# Editing a nanobody against an archaeal TIGR04076 family protein

An arginine, with its long and positively charged side chain, sits on a strand of our target, a TIGR04076 family protein from Archaeoglobales. Here a nanobody designed against that site is edited step by step, each time starting from the running best. All structures and outcomes come from computer predictions, and none has been confirmed by experiment.

Target sequence: MRLCITVEKVEGTCAAGYKKGDSFYFENFLVKSEIPVCIHALSAMQNIIYALSHGINPLGTEKVYVRCPDPGGSLGAGSVLFKINIESVVDD

Starting nanobody: QVQLVESGGGLVQPGGSLRLSCAASGSIVKYRHHGWYRQAPGKQRELVAHITNGGGTNYADSVKGRFTISRDNAKNTVYLQMNSLKPEDTAVYYCNENEPVYDYGLGRLTPLGESWGQGTQVTVSS

Numbering runs sequentially along each chain and follows no antibody scheme. At the start, the nanobody's CDR3 loop pairs with the target strand carrying Y65, V66 and R67, and reaches the target's helical A44 and I48. CDR1 and CDR2 meet the target loop from L59 to E62. Every substitution is in the nanobody.

## Step 1: Y31W/L112N

What happens with a larger ring in CDR1 and a polar residue in CDR3? Y31W/L112N is predicted to impair binding. Y31 rests against the target's T61 and E62, and L112 against its Y65, but the variant has no reliable placement. Tryptophan may fit poorly, or asparagine may be a poor partner for an aromatic ring; the pair cannot tell us which.

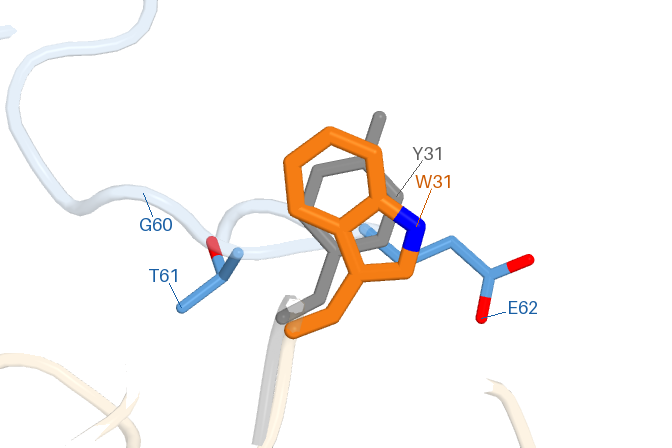
Y31W near the target's G60, T61 and E62, with the old side chain gray, the new one orange and target residues blue. Each close-up shows one of several predicted models, with close polar atoms joined by dashes; the text follows the consensus of the predictions, so the two can differ.

## Step 2: D103Y

Can tyrosine replace an aspartate in CDR3? D103Y comes out behind in the prediction. D103 lies against the target's R67 and forms a salt bridge with it, whereas the variant's position is uncertain. Losing the charge pair or adding a bulky ring could be responsible.

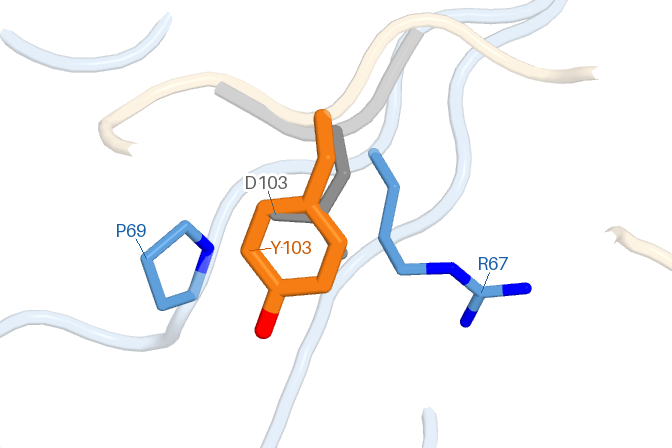
D103Y beside the target's R67 and P69.

## Step 3: Y104S

What about trimming the neighboring tyrosine to serine? With Y104S, predicted affinity increases, and this becomes the running best. Y104 touches the target's S43, A44 and P69 and shares a backbone hydrogen bond with R67. Serine keeps that bond and the A44 contact, and adds a hydrogen bond to R67's backbone, while the nanobody's D103 stops packing against R67. The new bond, or relief from an awkward ring, may outweigh the lost packing.

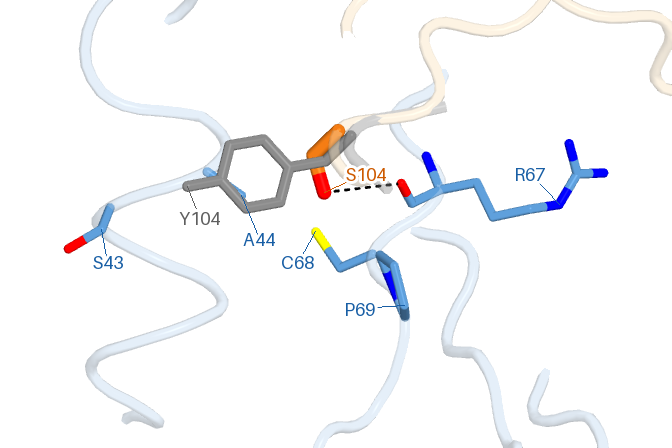
Y104S among the target's S43, A44, R67, C68 and P69.

## Step 4: H33F

How does phenylalanine do in place of a CDR1 histidine? H33F is favored by the calculation and joins Y104S in the running best. Neither side chain makes steady contact with the target. Elsewhere, the nanobody's T110 loses its hydrogen bond to the target's R67, and its R32 approaches the target's similarly charged K63. These contacts do not explain the gain, which might come from within the nanobody.

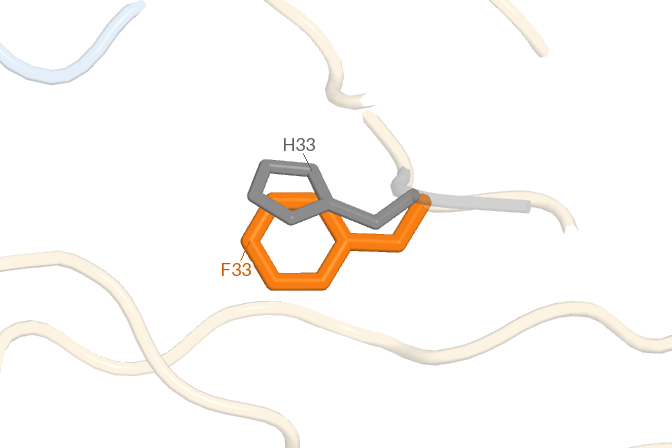
H33F, with no target residue near enough to draw.

## Step 5: V101K

Is lysine an option at position 101 of CDR3? With V101K, the modelled interaction gets much weaker. V101 sits against the target's Y65, V66 and R67, and with lysine no convincing complex emerges. A long, positive side chain probably suits neither this snug spot nor the nearby arginine.

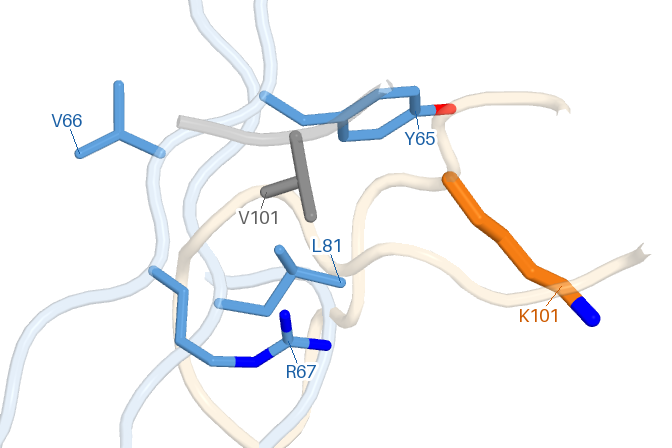
V101K laid onto the earlier design's pose, with the target's Y65, V66, R67 and L81.

## Step 6: P100L/S104I

What do two aliphatic substitutions in CDR3 bring? P100L/S104I falls far behind in the prediction. P100 touches the target's T61, and S104 touches A44 and hydrogen-bonds to R67, but the variant cannot be placed with confidence. Removing proline frees the backbone and isoleucine removes a hydroxyl, so either change, or their combination, could matter.

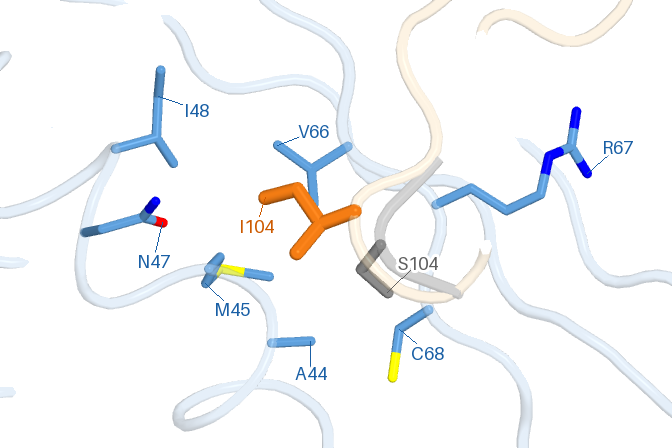
S104I with the target's A44, M45, N47, I48, V66, R67 and C68.

## Step 7: S104I

And S104I alone? Predicted affinity is essentially unchanged, so the running best keeps serine. Isoleucine retains the backbone pairing with the target's R67 and loses serine's extra hydrogen bond, but packs against V66, R67, C68 and P69 as well as A44. The added packing seems to offset the lost bond. The drop in step 6 therefore appears to need P100L, alone or in that combination.

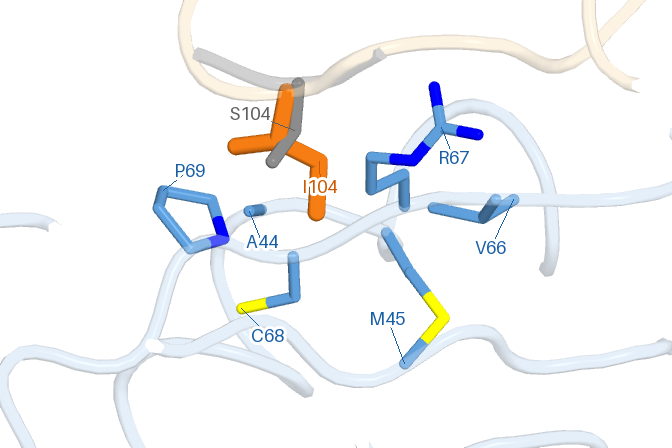
S104I against the target's A44, M45, V66, R67, C68 and P69.

## Step 8: Y31D/Y102A

What if tyrosines in both CDR1 and CDR3 are replaced? Y31D/Y102A is strongly disfavored by the calculation, and no dependable pose remains. Y102 normally nestles against the target's I48, L59 and V66 while its backbone bonds to Y65 and R67. Alanine would leave that hydrophobic patch uncovered, and D31 would put a negative charge near the target's E62. Either could contribute.

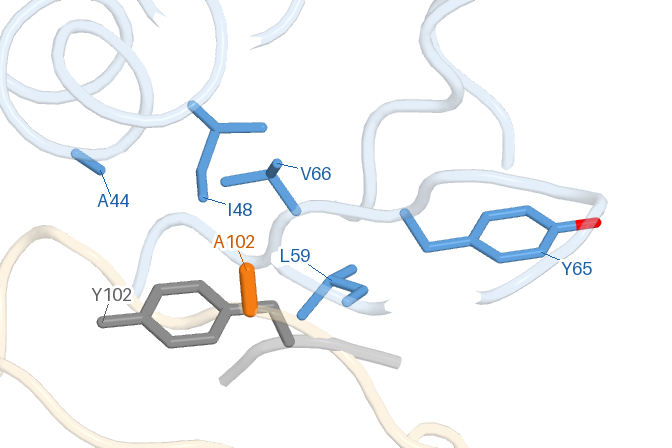
Y102A with the target's A44, I48, L59, Y65 and V66.

## Step 9: Y102H/L109I

Do subtler swaps in CDR3 fare differently? Y102H/L109I is predicted to impair binding severely. Both original residues lean on the target's L59, and the variant's placement is unresolved. Histidine is smaller and more polar than tyrosine, and isoleucine branches closer to the backbone than leucine, so both may disturb this packing. Their effects cannot be separated here.

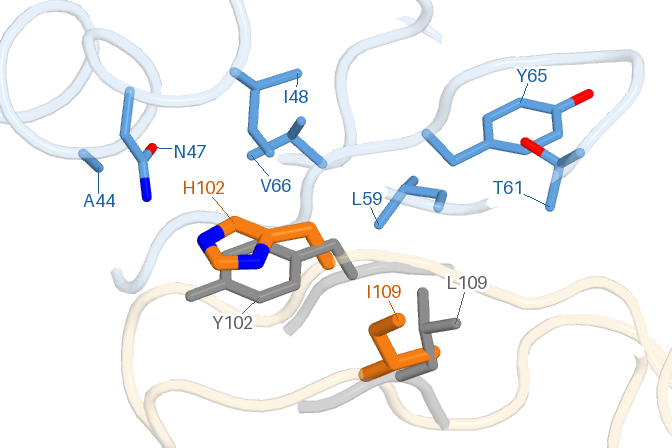
Y102H/L109I near the target's A44, N47, I48, L59, T61, Y65 and V66.

## Step 10: G113D

What does an aspartate late in CDR3 do? G113D comes out about level in the prediction and is not kept. Neither glycine nor aspartate engages the target consistently, so the new charge apparently has little to attract or repel.

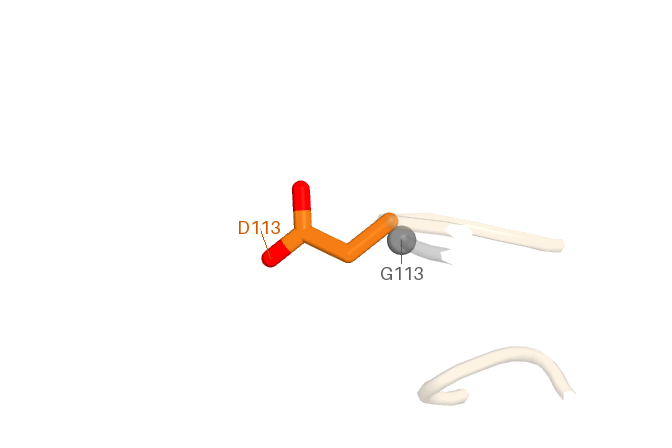
G113D, with no target residue close enough to be shown.

## Step 11: E99W

Could tryptophan stand in for a CDR3 glutamate? With E99W, predicted affinity decreases sharply. E99 lies against the target's Y65, and although two aromatic rings can stack, the variant finds no well-defined pose. The rigid double ring may be too large here.

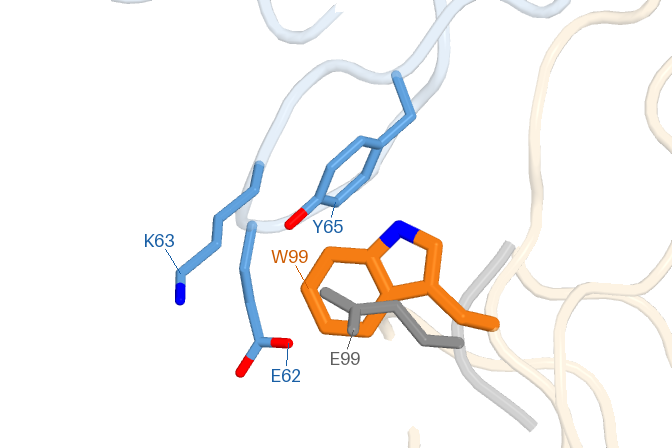
E99W beside the target's E62, K63 and Y65.

## Step 12: Y102T

How does threonine do at position 102? Y102T makes the modelled interaction far weaker and leaves the pose in doubt. This single substitution isolates the tyrosine's importance. Threonine also has a hydroxyl, but is probably too short to cover the target's I48, L59 and V66.

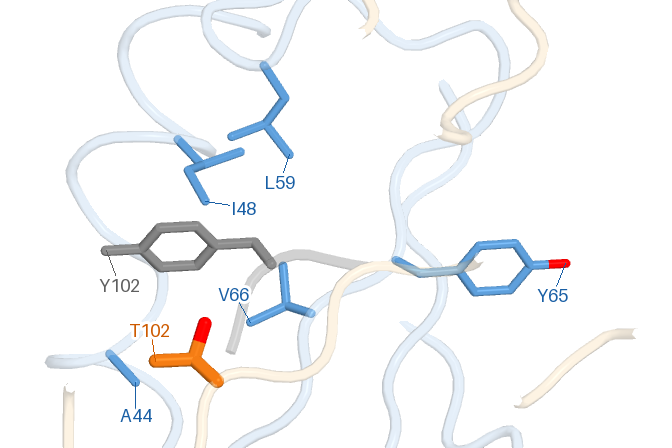
Y102T laid onto the earlier design's pose, with the target's A44, I48, L59, Y65 and V66.

## Step 13: S104D

Can position 104 take a negative charge? S104D is heavily disfavored by the calculation. Serine's contacts with the target's A44 and R67 give way to an uncertain placement. An arginine nearby might seem inviting, but this side chain faces A44 and the strand's backbone, where a partly buried carboxylate would likely be costly.

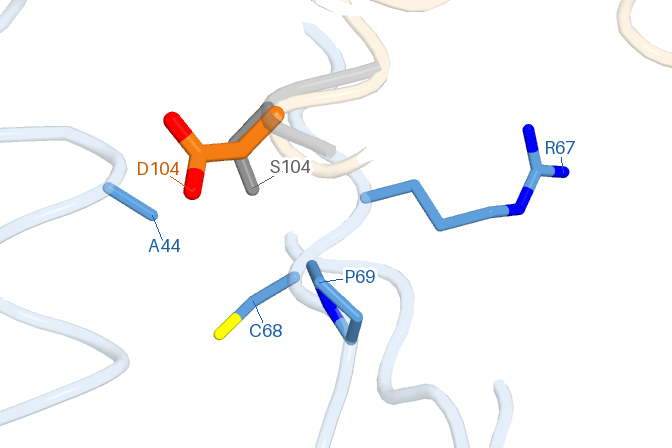
S104D near the target's A44, R67, C68 and P69.

## Step 14: V101W

What about a large aromatic at position 101? V101W lands far behind in the prediction. Tryptophan keeps the target's Y65 and reaches L81, but gives up V66 and R67. The nanobody's E99 and P100 lose their packing too, suggesting that the ring displaces the loop. The nanobody also gains a D103 salt bridge to R67 and an L109 contact with T61, which evidently do not compensate.

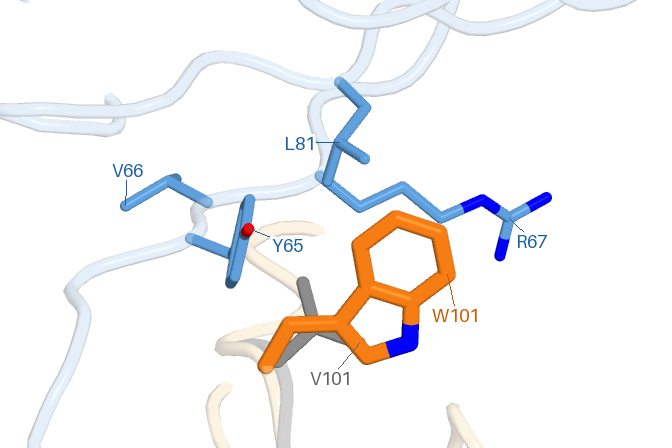
V101W with the target's Y65, V66, R67 and L81.

## Step 15: V101A

And a smaller residue in the same place? V101A leaves the modelled interaction about as strong, and valine stays. Alanine touches only the target's Y65, dropping V66 and R67, while the nanobody's T110 regains its hydrogen bond to R67. Taken with lysine and tryptophan, this suggests that staying compact matters more here than making every contact.

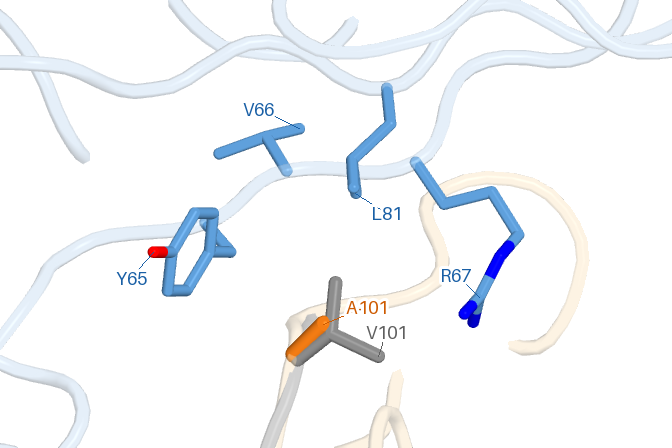
V101A with the target's Y65, V66, R67 and L81.

## Step 16: Y102D

What does aspartate do at position 102? Y102D is predicted to impair binding greatly, and the complex has no trustworthy arrangement. The ring that covers the target's I48, L59 and V66 is replaced by a short, charged group, which is probably a poor match for three hydrophobic side chains.

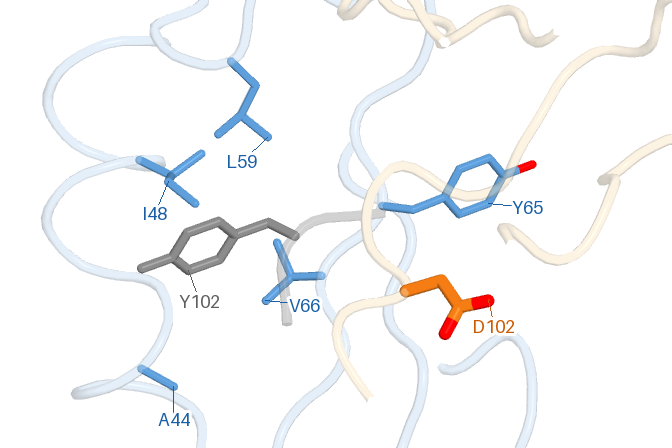
Y102D laid onto the earlier design's pose, with the target's A44, I48, L59, Y65 and V66.

## Step 17: L109D

How about aspartate further along CDR3? With L109D, predicted affinity decreases steeply. L109 meets the target's L59, leucine against leucine, and the variant cannot be positioned reliably. A charge probably disrupts the edge of the same hydrophobic patch that Y102 covers.

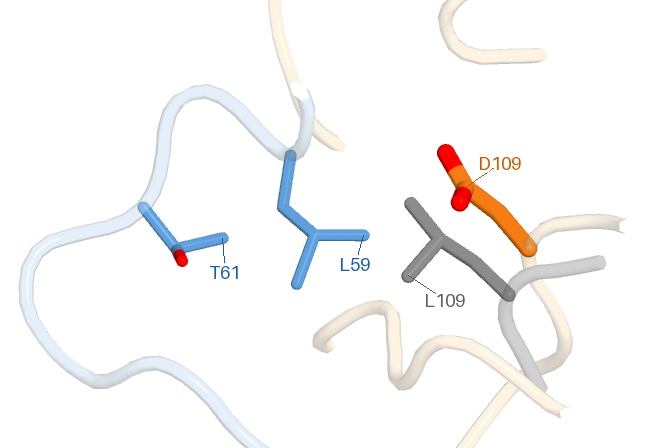
L109D beside the target's L59 and T61.

## Step 18: Y31W/N53E

What follows from changing CDR1 and CDR2 together? Y31W/N53E is strongly disfavored by the calculation. W31 lacks tyrosine's contacts with the target's T61 and E62. E53 loses asparagine's hydrogen bonds to the backbone of L59 and G60, and instead bonds through its own backbone to E62, bringing two negative charges together.

The nanobody's H50, T52 and G54 pick up contacts with the target's G60 or E62, while its L112 leaves Y65. This looks like a shifted, less suitable pose, though neither substitution can be singled out.

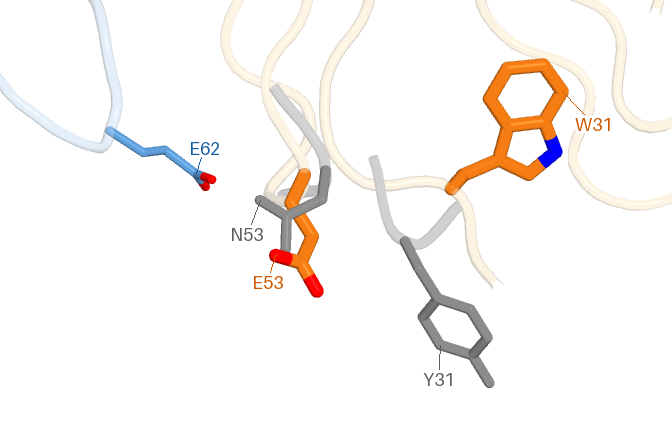
N53E and Y31W with the target's E62, the old binder laid onto the new pose.

## Step 19: I28T/P100L

What happens with threonine in CDR1 and leucine in CDR3? I28T/P100L is predicted to improve binding and becomes the running best. I28 only grazes the target's E62, and T28 makes no lasting contact. L100 packs against the target's T61, as proline did.

Elsewhere, the nanobody's E99 leaves Y65, and its R32 trades proximity to the target's positive K63 for a salt bridge with E62. That better charge pairing may explain the gain, but neither substitution can take the credit alone. Set beside step 6, the result shows that how a P100L variant fares depends on the accompanying change.

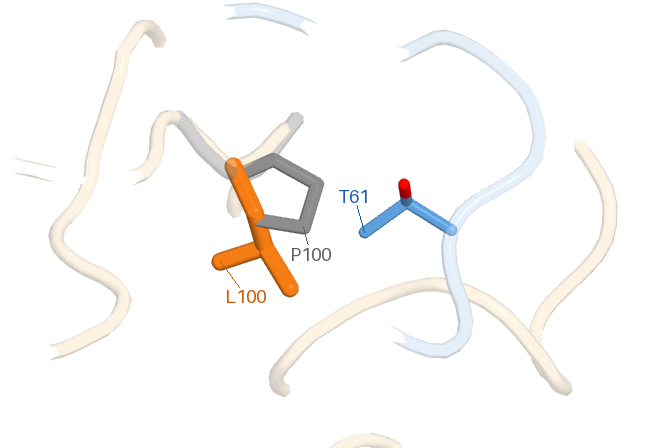
P100L next to the target's T61.

## The overall best design

The overall best carries I28T/H33F/P100L/Y104S. It comes out far ahead of the starting nanobody in the prediction, although confidence in its modelled interface is only moderate.

Final nanobody: QVQLVESGGGLVQPGGSLRLSCAASGSTVKYRFHGWYRQAPGKQRELVAHITNGGGTNYADSVKGRFTISRDNAKNTVYLQMNSLKPEDTAVYYCNENELVYDSGLGRLTPLGESWGQGTQVTVSS

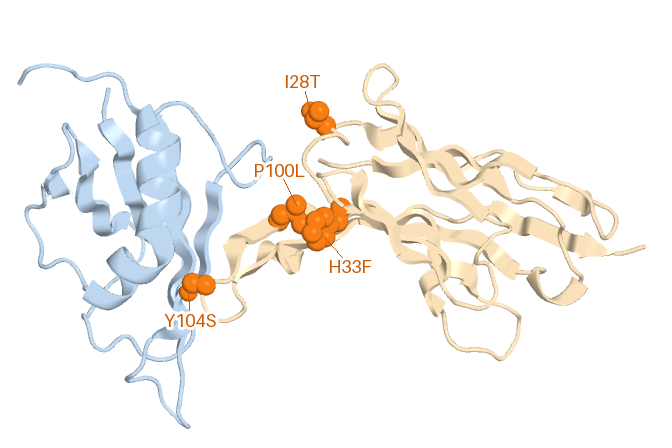
The whole final complex, with the target pale blue, the nanobody pale orange and side chains that differ from the start as orange spheres.

## What this target wants from a binder

The predictions favor a CDR3 that pairs with the target's strand, using the backbone of positions 102 and 104 to bond with Y65 and R67. They favor tyrosine at 102 and leucine at 109 over the target's hydrophobic patch of I48, L59 and V66. Position 101 does best with a compact, nonpolar valine or alanine. At 104, serine and isoleucine do about equally well, and serine beats tyrosine.

Around this core, the best design has Y31 and L100 on the target's T61, R32 paired with E62, N53 bonded to the backbone of L59 and G60, and L112 on Y65 and L81. These roles are less certain, since none was tested by a single substitution. Phenylalanine is favored over histidine at 33 without any steady target contact.

The calculations argue against aspartate at 102, 104 or 109, threonine at 102, lysine at 101, tryptophan at 99 or 101, and, in the starting design, tyrosine at 103. Overall, they favor covering the hydrophobic patch, keeping charges off it and leaving the strand pairing uncrowded.